Q: One arginine stands out at this site on the target, a strand residue with a second arginine right beside it. The target is the murein hydrolase activator NlpD from Betaproteobacteria, and the binder is a nanobody. These are the two starting sequences, with residues numbered straight along each chain.
Target: MAWAWPTEGKMTKGYSDSNKGIEISGRMGQPVLAAGDGKVVYSGAGLRGYGKLIIIKHNKTFLSAYAHNSQLLVKEGQTVKKGQKIAEMGNTDADQVKLHFEIRRYGKPVDPMQYLEHKS
Starting binder: QVQLQESGGGLVQAGGSLRLSCAASERSPSIYLMGWFRQAPGREREFLAQIYLTVPLDYYAESVKDRTTISRDNAKNTVYLEMNNLNADDTGIYFCAASEIFFAYEESDYQYWGQGTQVTVSS

Predicted complex (target, then binder):
Amino acid sequence: MAWAWPTEGKMTKGYSDSNKGIEISGRMGQPVLAAGDGKVVYSGAGLRGYGKLIIIKHNKTFLSAYAHNSQLLVKEGQTVKKGQKIAEMGNTDADQVKLHFEIRRYGKPVDPMQYLEHKS
Amino acid sequence: QVQLQESGGGLVQAGGSLRLSCAASERSPSIYLMGWFRQAPGREREFLAQIYLTVPLDYYAESVKDRTTISRDNAKNTVYLEMNNLNADDTGIYFCAASEIFFAYEESDYQYWGQGTQVTVSS
Repeated sequence: MAWAWPTEGKMTKGYSDSNKGIEISGRMGQPVLAAGDGKVVYSGAGLRGYGKLIIIKHNKTFLSAYAHNSQLLVKEGQTVKKGQKIAEMGNTDADQVKLHFEIRRYGKPVDPMQYLEHKS
Repeated sequence: QVQLQESGGGLVQAGGSLRLSCAASERSPSIYLMGWFRQAPGREREFLAQIYLTVPLDYYAESVKDRTTISRDNAKNTVYLEMNNLNADDTGIYFCAASEIFFAYEESDYQYWGQGTQVTVSS
């Protein structure tokens, strides 16, 4: 599948042993978009450290997670399209306004930079 | 504390199927998922499959995904493992496990383990 960037902004933290995704800075309320087509399997605030969180299952292999949002615009069970606005950026369970974005392959975190489309 | 009990092991003919059950002693809100592992003689324990209890996610090890199904019955606090087309390499002790870590993906992420059930595949 082809992955789109989930939001605009500068990447301020990359994938590493201590960071299971990437972090992208932006403004409070900034649109957060689905990085690919899929089904929302989680939309809530019950996972400590993630704040208001969306998880999308794209296929048998991949899911993506969108953390620290100020508002969640989609519900569990909802089908979404790549580029669809699913949330607004925030600072829930975070020290600054940002998006924490993960891609997981068969449940294991992977470097999103290996999958996201190159910006030009 | 949740306790896990596997059943359904035993002797199986090559080419046959196994059907294992794992009953949890109670429903715990801190447990997000349950999984199956196995340990063949002389080898390390390996992941087979996991299933989330409240969201529609499941994962399979690449080596067994084409012949394996994990499923759940929440009313019975039970998860199931079915594996088809067995061969001698499938012989081993099969373990049920449960995790309090939502994004579990390796053995060390699981806190609760059953005693295991032996599966022996004869040719």
What does the parent sequence place against that surface?

A: The arginines are target Arg104 and Arg105. Binder Phe103 in CDR3 packs against Arg104, Tyr50 and Ile55, while Phe102 beside it covers Leu47 and Ile55. Tyr105 rests on Lys108 and Pro109. Tyr32 in CDR1 also meets Leu47, and CDR2 reaches Val41, Lys57, Leu63, Tyr106 and Gly107. A predictive model computes all of this, structures and binding outcomes alike; none of it is measured.

Q: Good or bad for binding: Leu57→Arg, in CDR2?

A: Bad, and by a large margin in the prediction. Binder Leu57 lies against target Val41, Lys57 and Leu63. With Arg57 the model settles on no dependable placement, so its new contacts can't be read. A likely reason is charge: arginine replaces an apolar side chain next to aliphatic residues and a lysine that is also positive. The parent sequence stays unchanged.

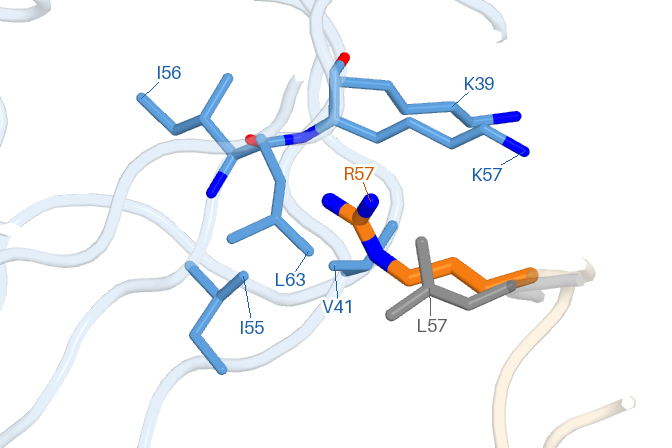
Binder Leu57→Arg, old side chain gray and new one orange, laid onto the earlier pose near target Val41, Lys57 and Leu63 in blue. The close-ups each come from a single predicted structure, whose polar contacts are dashed; the text follows the consensus of the predictions, so the two can differ.

Q: Is the effect on affinity of Tyr32→Asn in CDR1 with Val55→Ile in CDR2 positive, negative, or null?

A: Negative, as predicted, and plainly so. Tyr32 packs on target Leu47, whereas Val55 only grazes Val41. The model gives no trustworthy position for either new residue. Asparagine is smaller and more polar than tyrosine, which may suit Leu47 poorly, but this pair can't show which substitution does the harm. Neither is kept.

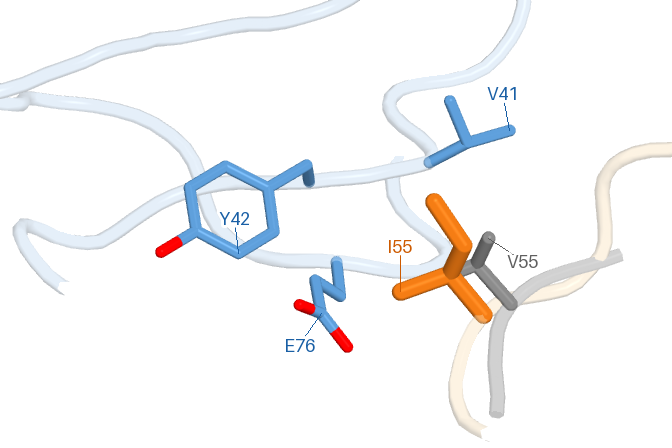
Binder Val55→Ile, with target Val41, Tyr42 and Glu76.

Q: What verdict would you give Leu57→Phe in CDR2 together with Phe102→Ile in CDR3?

A: Unfavourable; predicted binding goes down sharply. Leu57 starts on target Val41, Lys57 and Leu63, and Phe102 on Leu47 and Ile55. Both new side chains stay apolar, so lost hydrophobicity is not an obvious cause. With no reliable pose for the candidate, the contacts neither explain the drop nor divide the blame. The parent sequence stands.

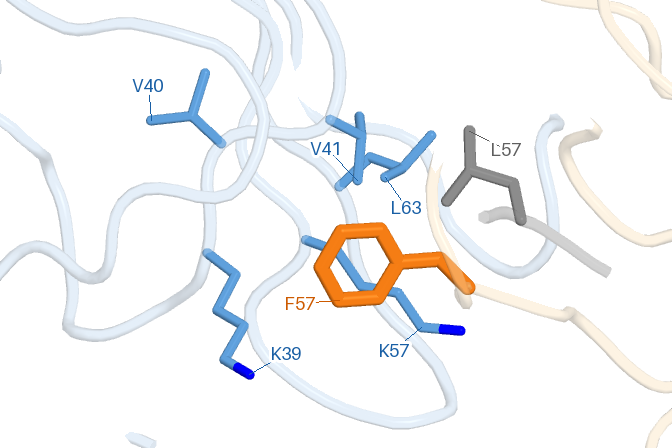
Binder Leu57→Phe, with target Val41, Lys57 and Leu63.

Q: Good or bad for binding: Tyr59→Asn, in CDR2?

A: Good, with a large predicted gain. Tyr59 packs on target Tyr106 and Gly107. Asn59 keeps both contacts and adds a hydrogen bond to target Lys57. Nearby, binder Glu62 now forms a salt bridge with Arg105 and packs on Tyr106; Lys65 trades its hydrogen bond to Tyr106 for packing. The likely benefit is more polar and charged pairing at no cost in contact with Tyr106. Asn59 joins the parent sequence.

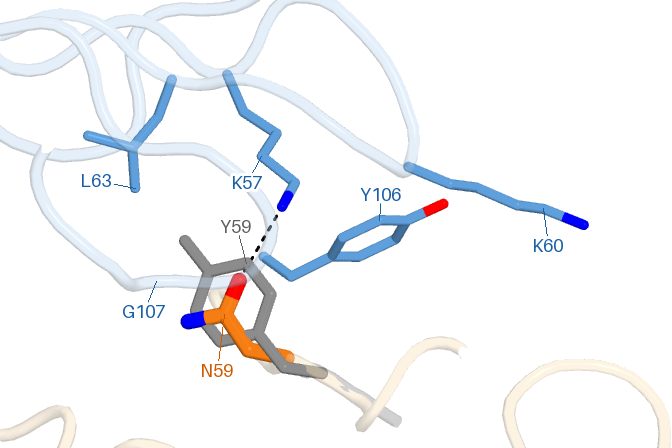
Binder Tyr59→Asn, with target Lys57, Tyr106 and Gly107.

Q: Is the effect of Leu57→Arg in CDR2 plus Phe103→Val in CDR3 on affinity positive, negative, or null?

A: Negative, and strongly so in the model. Leu57 currently packs on target Lys57 and Leu63. Phe103 packs on Tyr50, Ile55 and Arg104, and its backbone hydrogen-bonds to Arg104. No confident placement emerges for the new residues. Arg57 already lowers predicted binding alone, in the earlier parent, so it may account for much of this; what Val103 contributes stays open. Both substitutions are dropped.

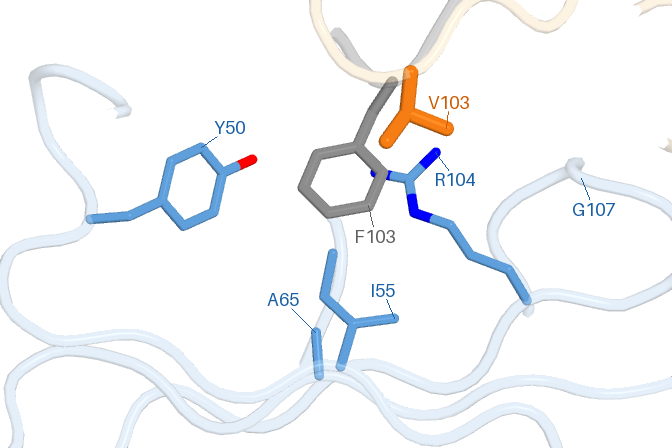
Binder Phe103→Val, laid onto the earlier pose, with target Tyr50, Ile55 and Arg104.

Q: What verdict would you give Phe102→Trp, in CDR3?

A: Unfavourable; the model expects much weaker binding. Phe102 packs on target Leu47 and Ile55. Trp102 keeps both and adds Tyr42, yet binder Tyr32 loses its contact with Leu47. The bulkier ring may crowd Tyr32 out, so a contact gained by one residue is paid for by another. Phe102 remains.

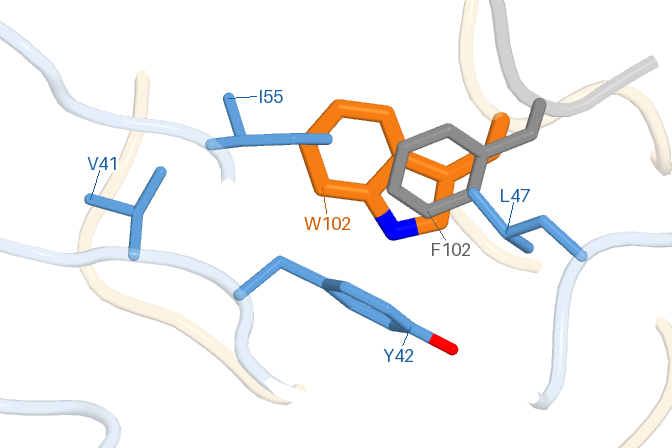
Binder Phe102→Trp, with target Tyr42, Leu47 and Ile55.

Q: Good or bad for binding: Gln111→Asn, near the end of CDR3?

A: Neither good nor bad; predicted binding is about the same. Residue 111 has no steady contact with the target before or after. The two side chains are both polar and uncharged, differing mainly in length, so a flat result is unsurprising. The parent sequence keeps Gln111.

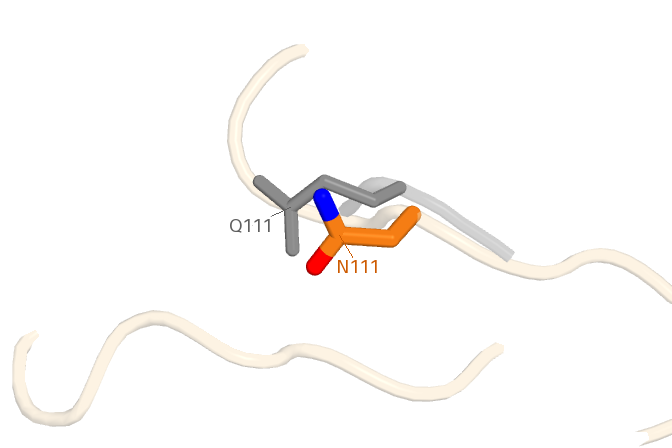
Binder Gln111→Asn, with no target residue close enough to be drawn.

Q: Is the effect of Tyr105→Leu, in CDR3, on affinity positive, negative, or null?

A: Negative, with a large predicted loss. Tyr105 hydrogen-bonds to target Lys20 and packs on Lys108 and Pro109. Leu105 has no dependable pose. Leucine lacks both the aromatic ring and the hydroxyl, so it probably can't replace that mix of packing and polar contact. Tyr105 stays.

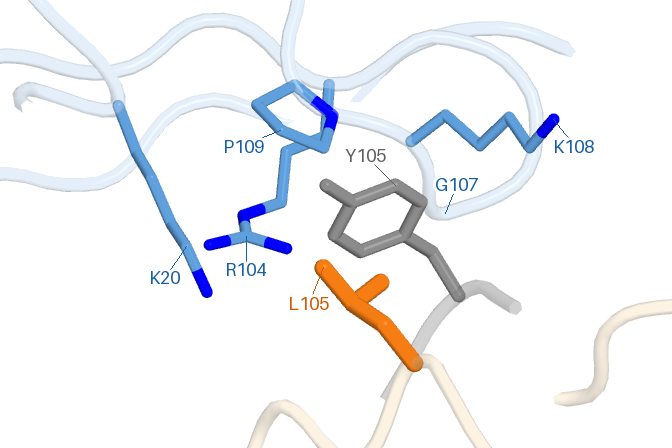
Binder Tyr105→Leu, with target Lys20, Lys108 and Pro109.

Q: What verdict would you give Leu57→Phe in CDR2 combined with Tyr105→Val in CDR3?

A: Unfavourable; binding falls steeply in the prediction. The parent has Leu57 on target Lys57 and Leu63, and Tyr105 on Lys20, Lys108 and Pro109. The model places neither replacement with confidence. Valine, like leucine, has no ring or hydroxyl, which may hurt at 105, but the share owed to Phe57 can't be separated. The parent sequence is unchanged.

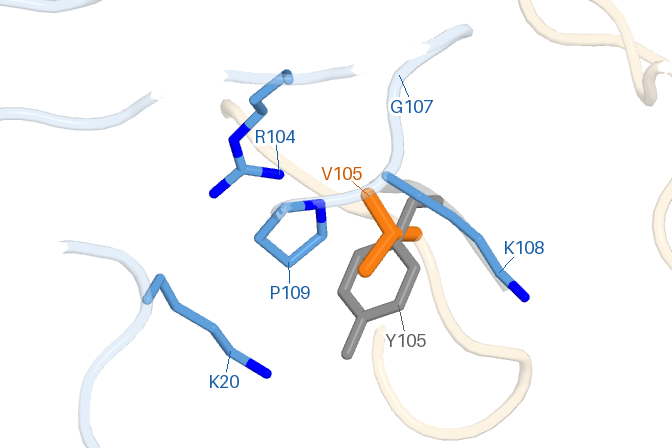
Binder Tyr105→Val, with target Lys20, Lys108 and Pro109.

Q: Good or bad for binding: Glu100→Arg with Asp109→Gln, both in CDR3?

A: Good, a plain gain by prediction. Neither position touches the target steadily before or after, so the contacts don't explain the improvement. The pair makes the loop less acidic, but whether that matters, or which substitution helps, is unknown. Arg100 and Gln109 both enter the parent sequence.

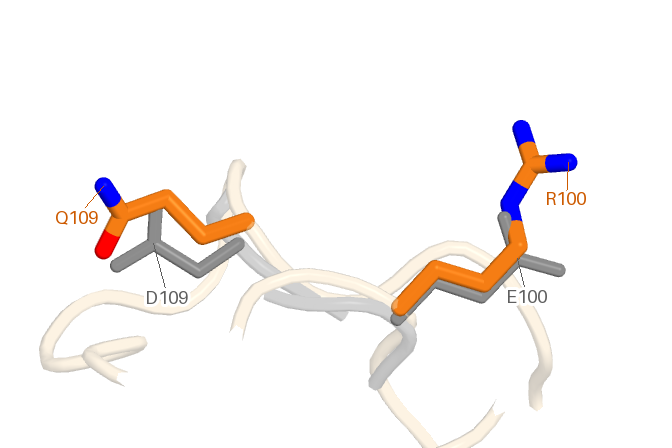
Binder Glu100→Arg and Asp109→Gln, with no target residue close enough to be drawn.

Q: Is the effect of Phe102→Leu on affinity positive, negative, or null?

A: Negative, and large in the model's estimate. Phe102 packs on target Leu47 and Ile55; Leu102 keeps Leu47 but exchanges Ile55 for Tyr50. Leucine is apolar too, so the missing aromatic ring is the likelier problem. Phe102 is retained.

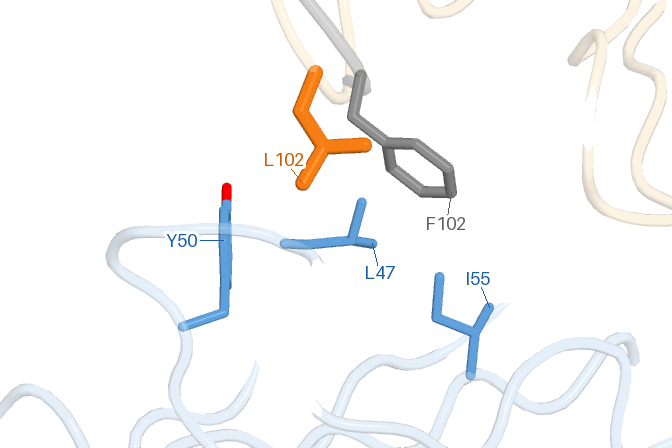
Binder Phe102→Leu, with target Leu47, Tyr50 and Ile55.

Q: What verdict would you give Phe103→Gly, in CDR3?

A: Unfavourable; predicted binding drops a long way. The backbone hydrogen bond to target Arg104 survives, but the packing on Tyr50, Ile55 and Arg104 disappears with the side chain. That suggests the backbone bond alone is not enough and the phenyl ring does much of the work. The parent sequence keeps Phe103.

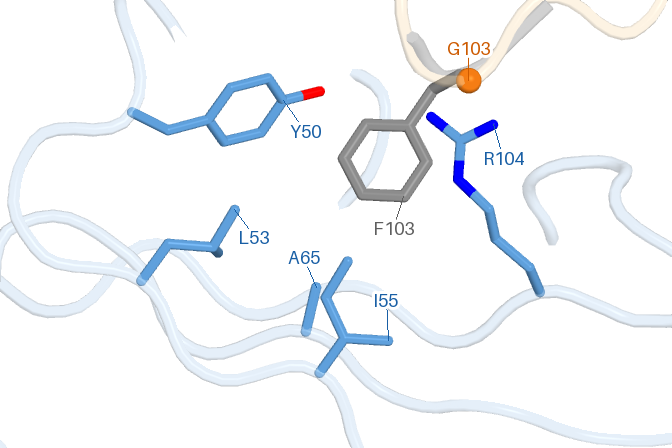
Binder Phe103→Gly, with target Tyr50, Ile55 and Arg104.

Q: Good or bad for binding: Phe102→Tyr?

A: Bad, again by a wide predicted margin. Tyr102 still packs on target Leu47 and Ile55, just as Phe102 does, so the listed contacts don't account for the loss. The one chemical difference is a hydroxyl, and a polar group may be unwelcome beside these apolar side chains. The substitution is not carried forward.

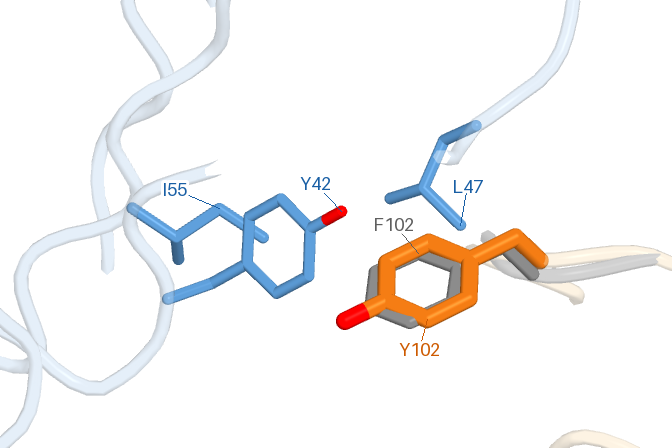
Binder Phe102→Tyr, with target Tyr42, Leu47 and Ile55.

Q: Is the effect of Tyr105→Glu on affinity positive, negative, or null?

A: Negative, and strongly, according to the prediction. Glu105 forms salt bridges with target Lys20 and Arg104 and still packs on Pro109. It gives up the packing on Lys108, and the backbone of binder Phe103 loses its hydrogen bond to Arg104. The new charge pairs apparently don't make up for the lost ring and the disturbed neighbour. Tyr105 stays in place.

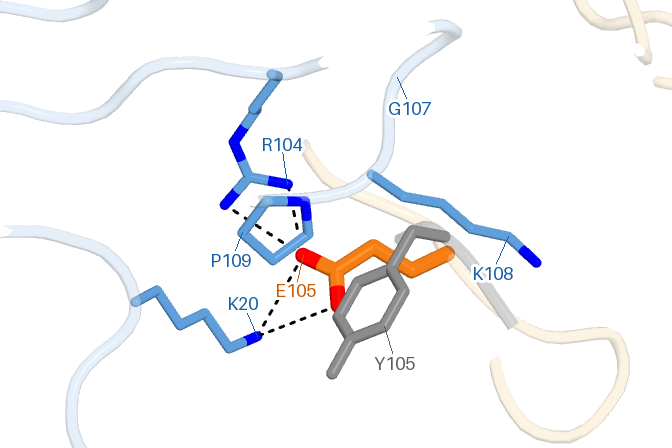
Binder Tyr105→Glu, with target Lys20, Arg104, Lys108 and Pro109.

Q: What verdict would you give Val55→Ile alone, in CDR2?

A: Favourable; predicted binding goes up plainly. Val55 makes only marginal contact with target Val41, Tyr42 and Glu76, while Ile55 packs properly on Tyr42. The slightly larger apolar side chain probably fills the space better. This also hints that Asn32 did the damage when the two were paired, though that test used an earlier parent. Ile55 is adopted.

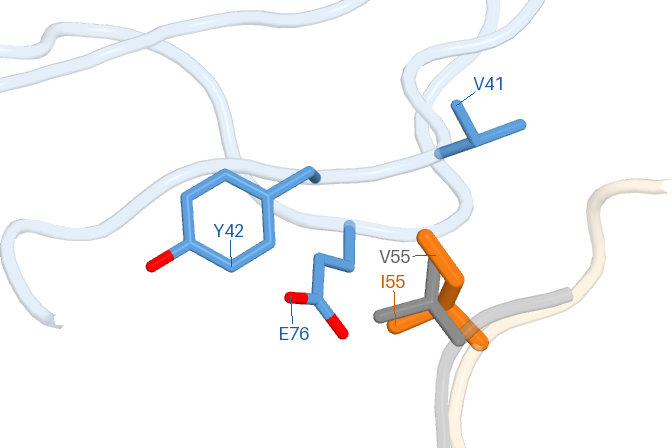
Binder Val55→Ile, with target Val41, Tyr42 and Glu76.

Q: Good or bad for binding: Tyr32→Pro in CDR1 with Phe102→Tyr in CDR3?

A: Bad, with a large predicted fall. Pro32 has no steady contact where Tyr32 packed on target Leu47. Tyr102 keeps Leu47 but loses Ile55, and binder Phe103 picks up Leu53. Tyr102 is already unfavourable by itself in the model, so the added cost of Pro32 is uncertain. Neither is kept.

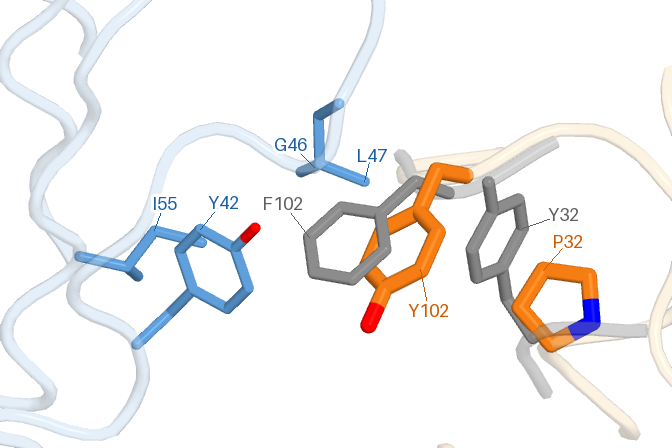
Binder Tyr32→Pro and Phe102→Tyr, with target Tyr42, Leu47 and Ile55.

Q: Is the effect of Tyr32→Arg on affinity positive, negative, or null?

A: Negative, a plain predicted loss. Arg32 makes no steady contact, so the packing on target Leu47 goes, and so does the backbone hydrogen bond from binder Phe103 to Arg104. A charged, non-aromatic side chain is probably a poor partner for Leu47. The parent sequence keeps Tyr32.

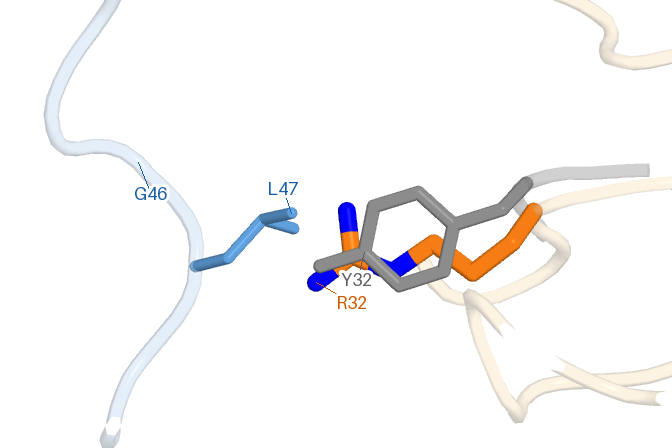
Binder Tyr32→Arg, with target Gly46 and Leu47.

Q: Which sequence comes out on top?

A: The parent carrying Val55→Ile, Tyr59→Asn, Glu100→Arg and Asp109→Gln, with far stronger predicted binding than the starting binder.
Final binder: QVQLQESGGGLVQAGGSLRLSCAASERSPSIYLMGWFRQAPGREREFLAQIYLTIPLDNYAESVKDRTTISRDNAKNTVYLEMNNLNADDTGIYFCAASRIFFAYEESQYQYWGQGTQVTVSS

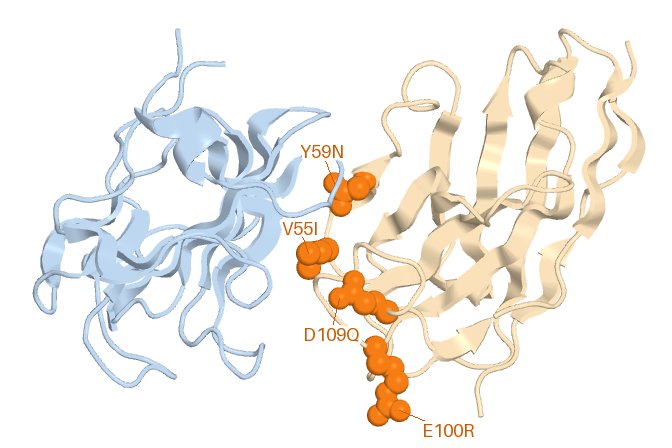
The whole final complex, target pale blue and binder pale orange, with the side chains that differ from the start as orange spheres.

Q: So what does this target want from a binder?

A: The predictions favor an aromatic CDR3 grip. Position 102 wants phenylalanine specifically: tryptophan, leucine and tyrosine each fail alone, and isoleucine fails in a pair. Position 103 needs its phenyl ring over Tyr50, Ile55 and Arg104; glycine fails alone, valine only in company. Position 105 wants tyrosine against Lys108 and Pro109, since neither leucine nor glutamate substitutes for it.

In CDR1, Tyr32 suits Leu47, and arginine there is worse. In CDR2, the predictions favor apolar side chains at 55 and 57: isoleucine to meet Tyr42, and leucine over Val41, Lys57 and Leu63. Arginine at 57 is best avoided, while phenylalanine there is doubtful, having been tried only in pairs. Asparagine at 59 bonds to target Lys57, and an acid at 62 can pair with Arg105, although position 62 itself is never varied. Arg100 and Gln109 help as a pair for reasons the contacts don't reveal.

The broad caution is that extra contacts or salt bridges are no guarantee: Trp102 and Glu105 both gain some, and both are predicted to bind far less well.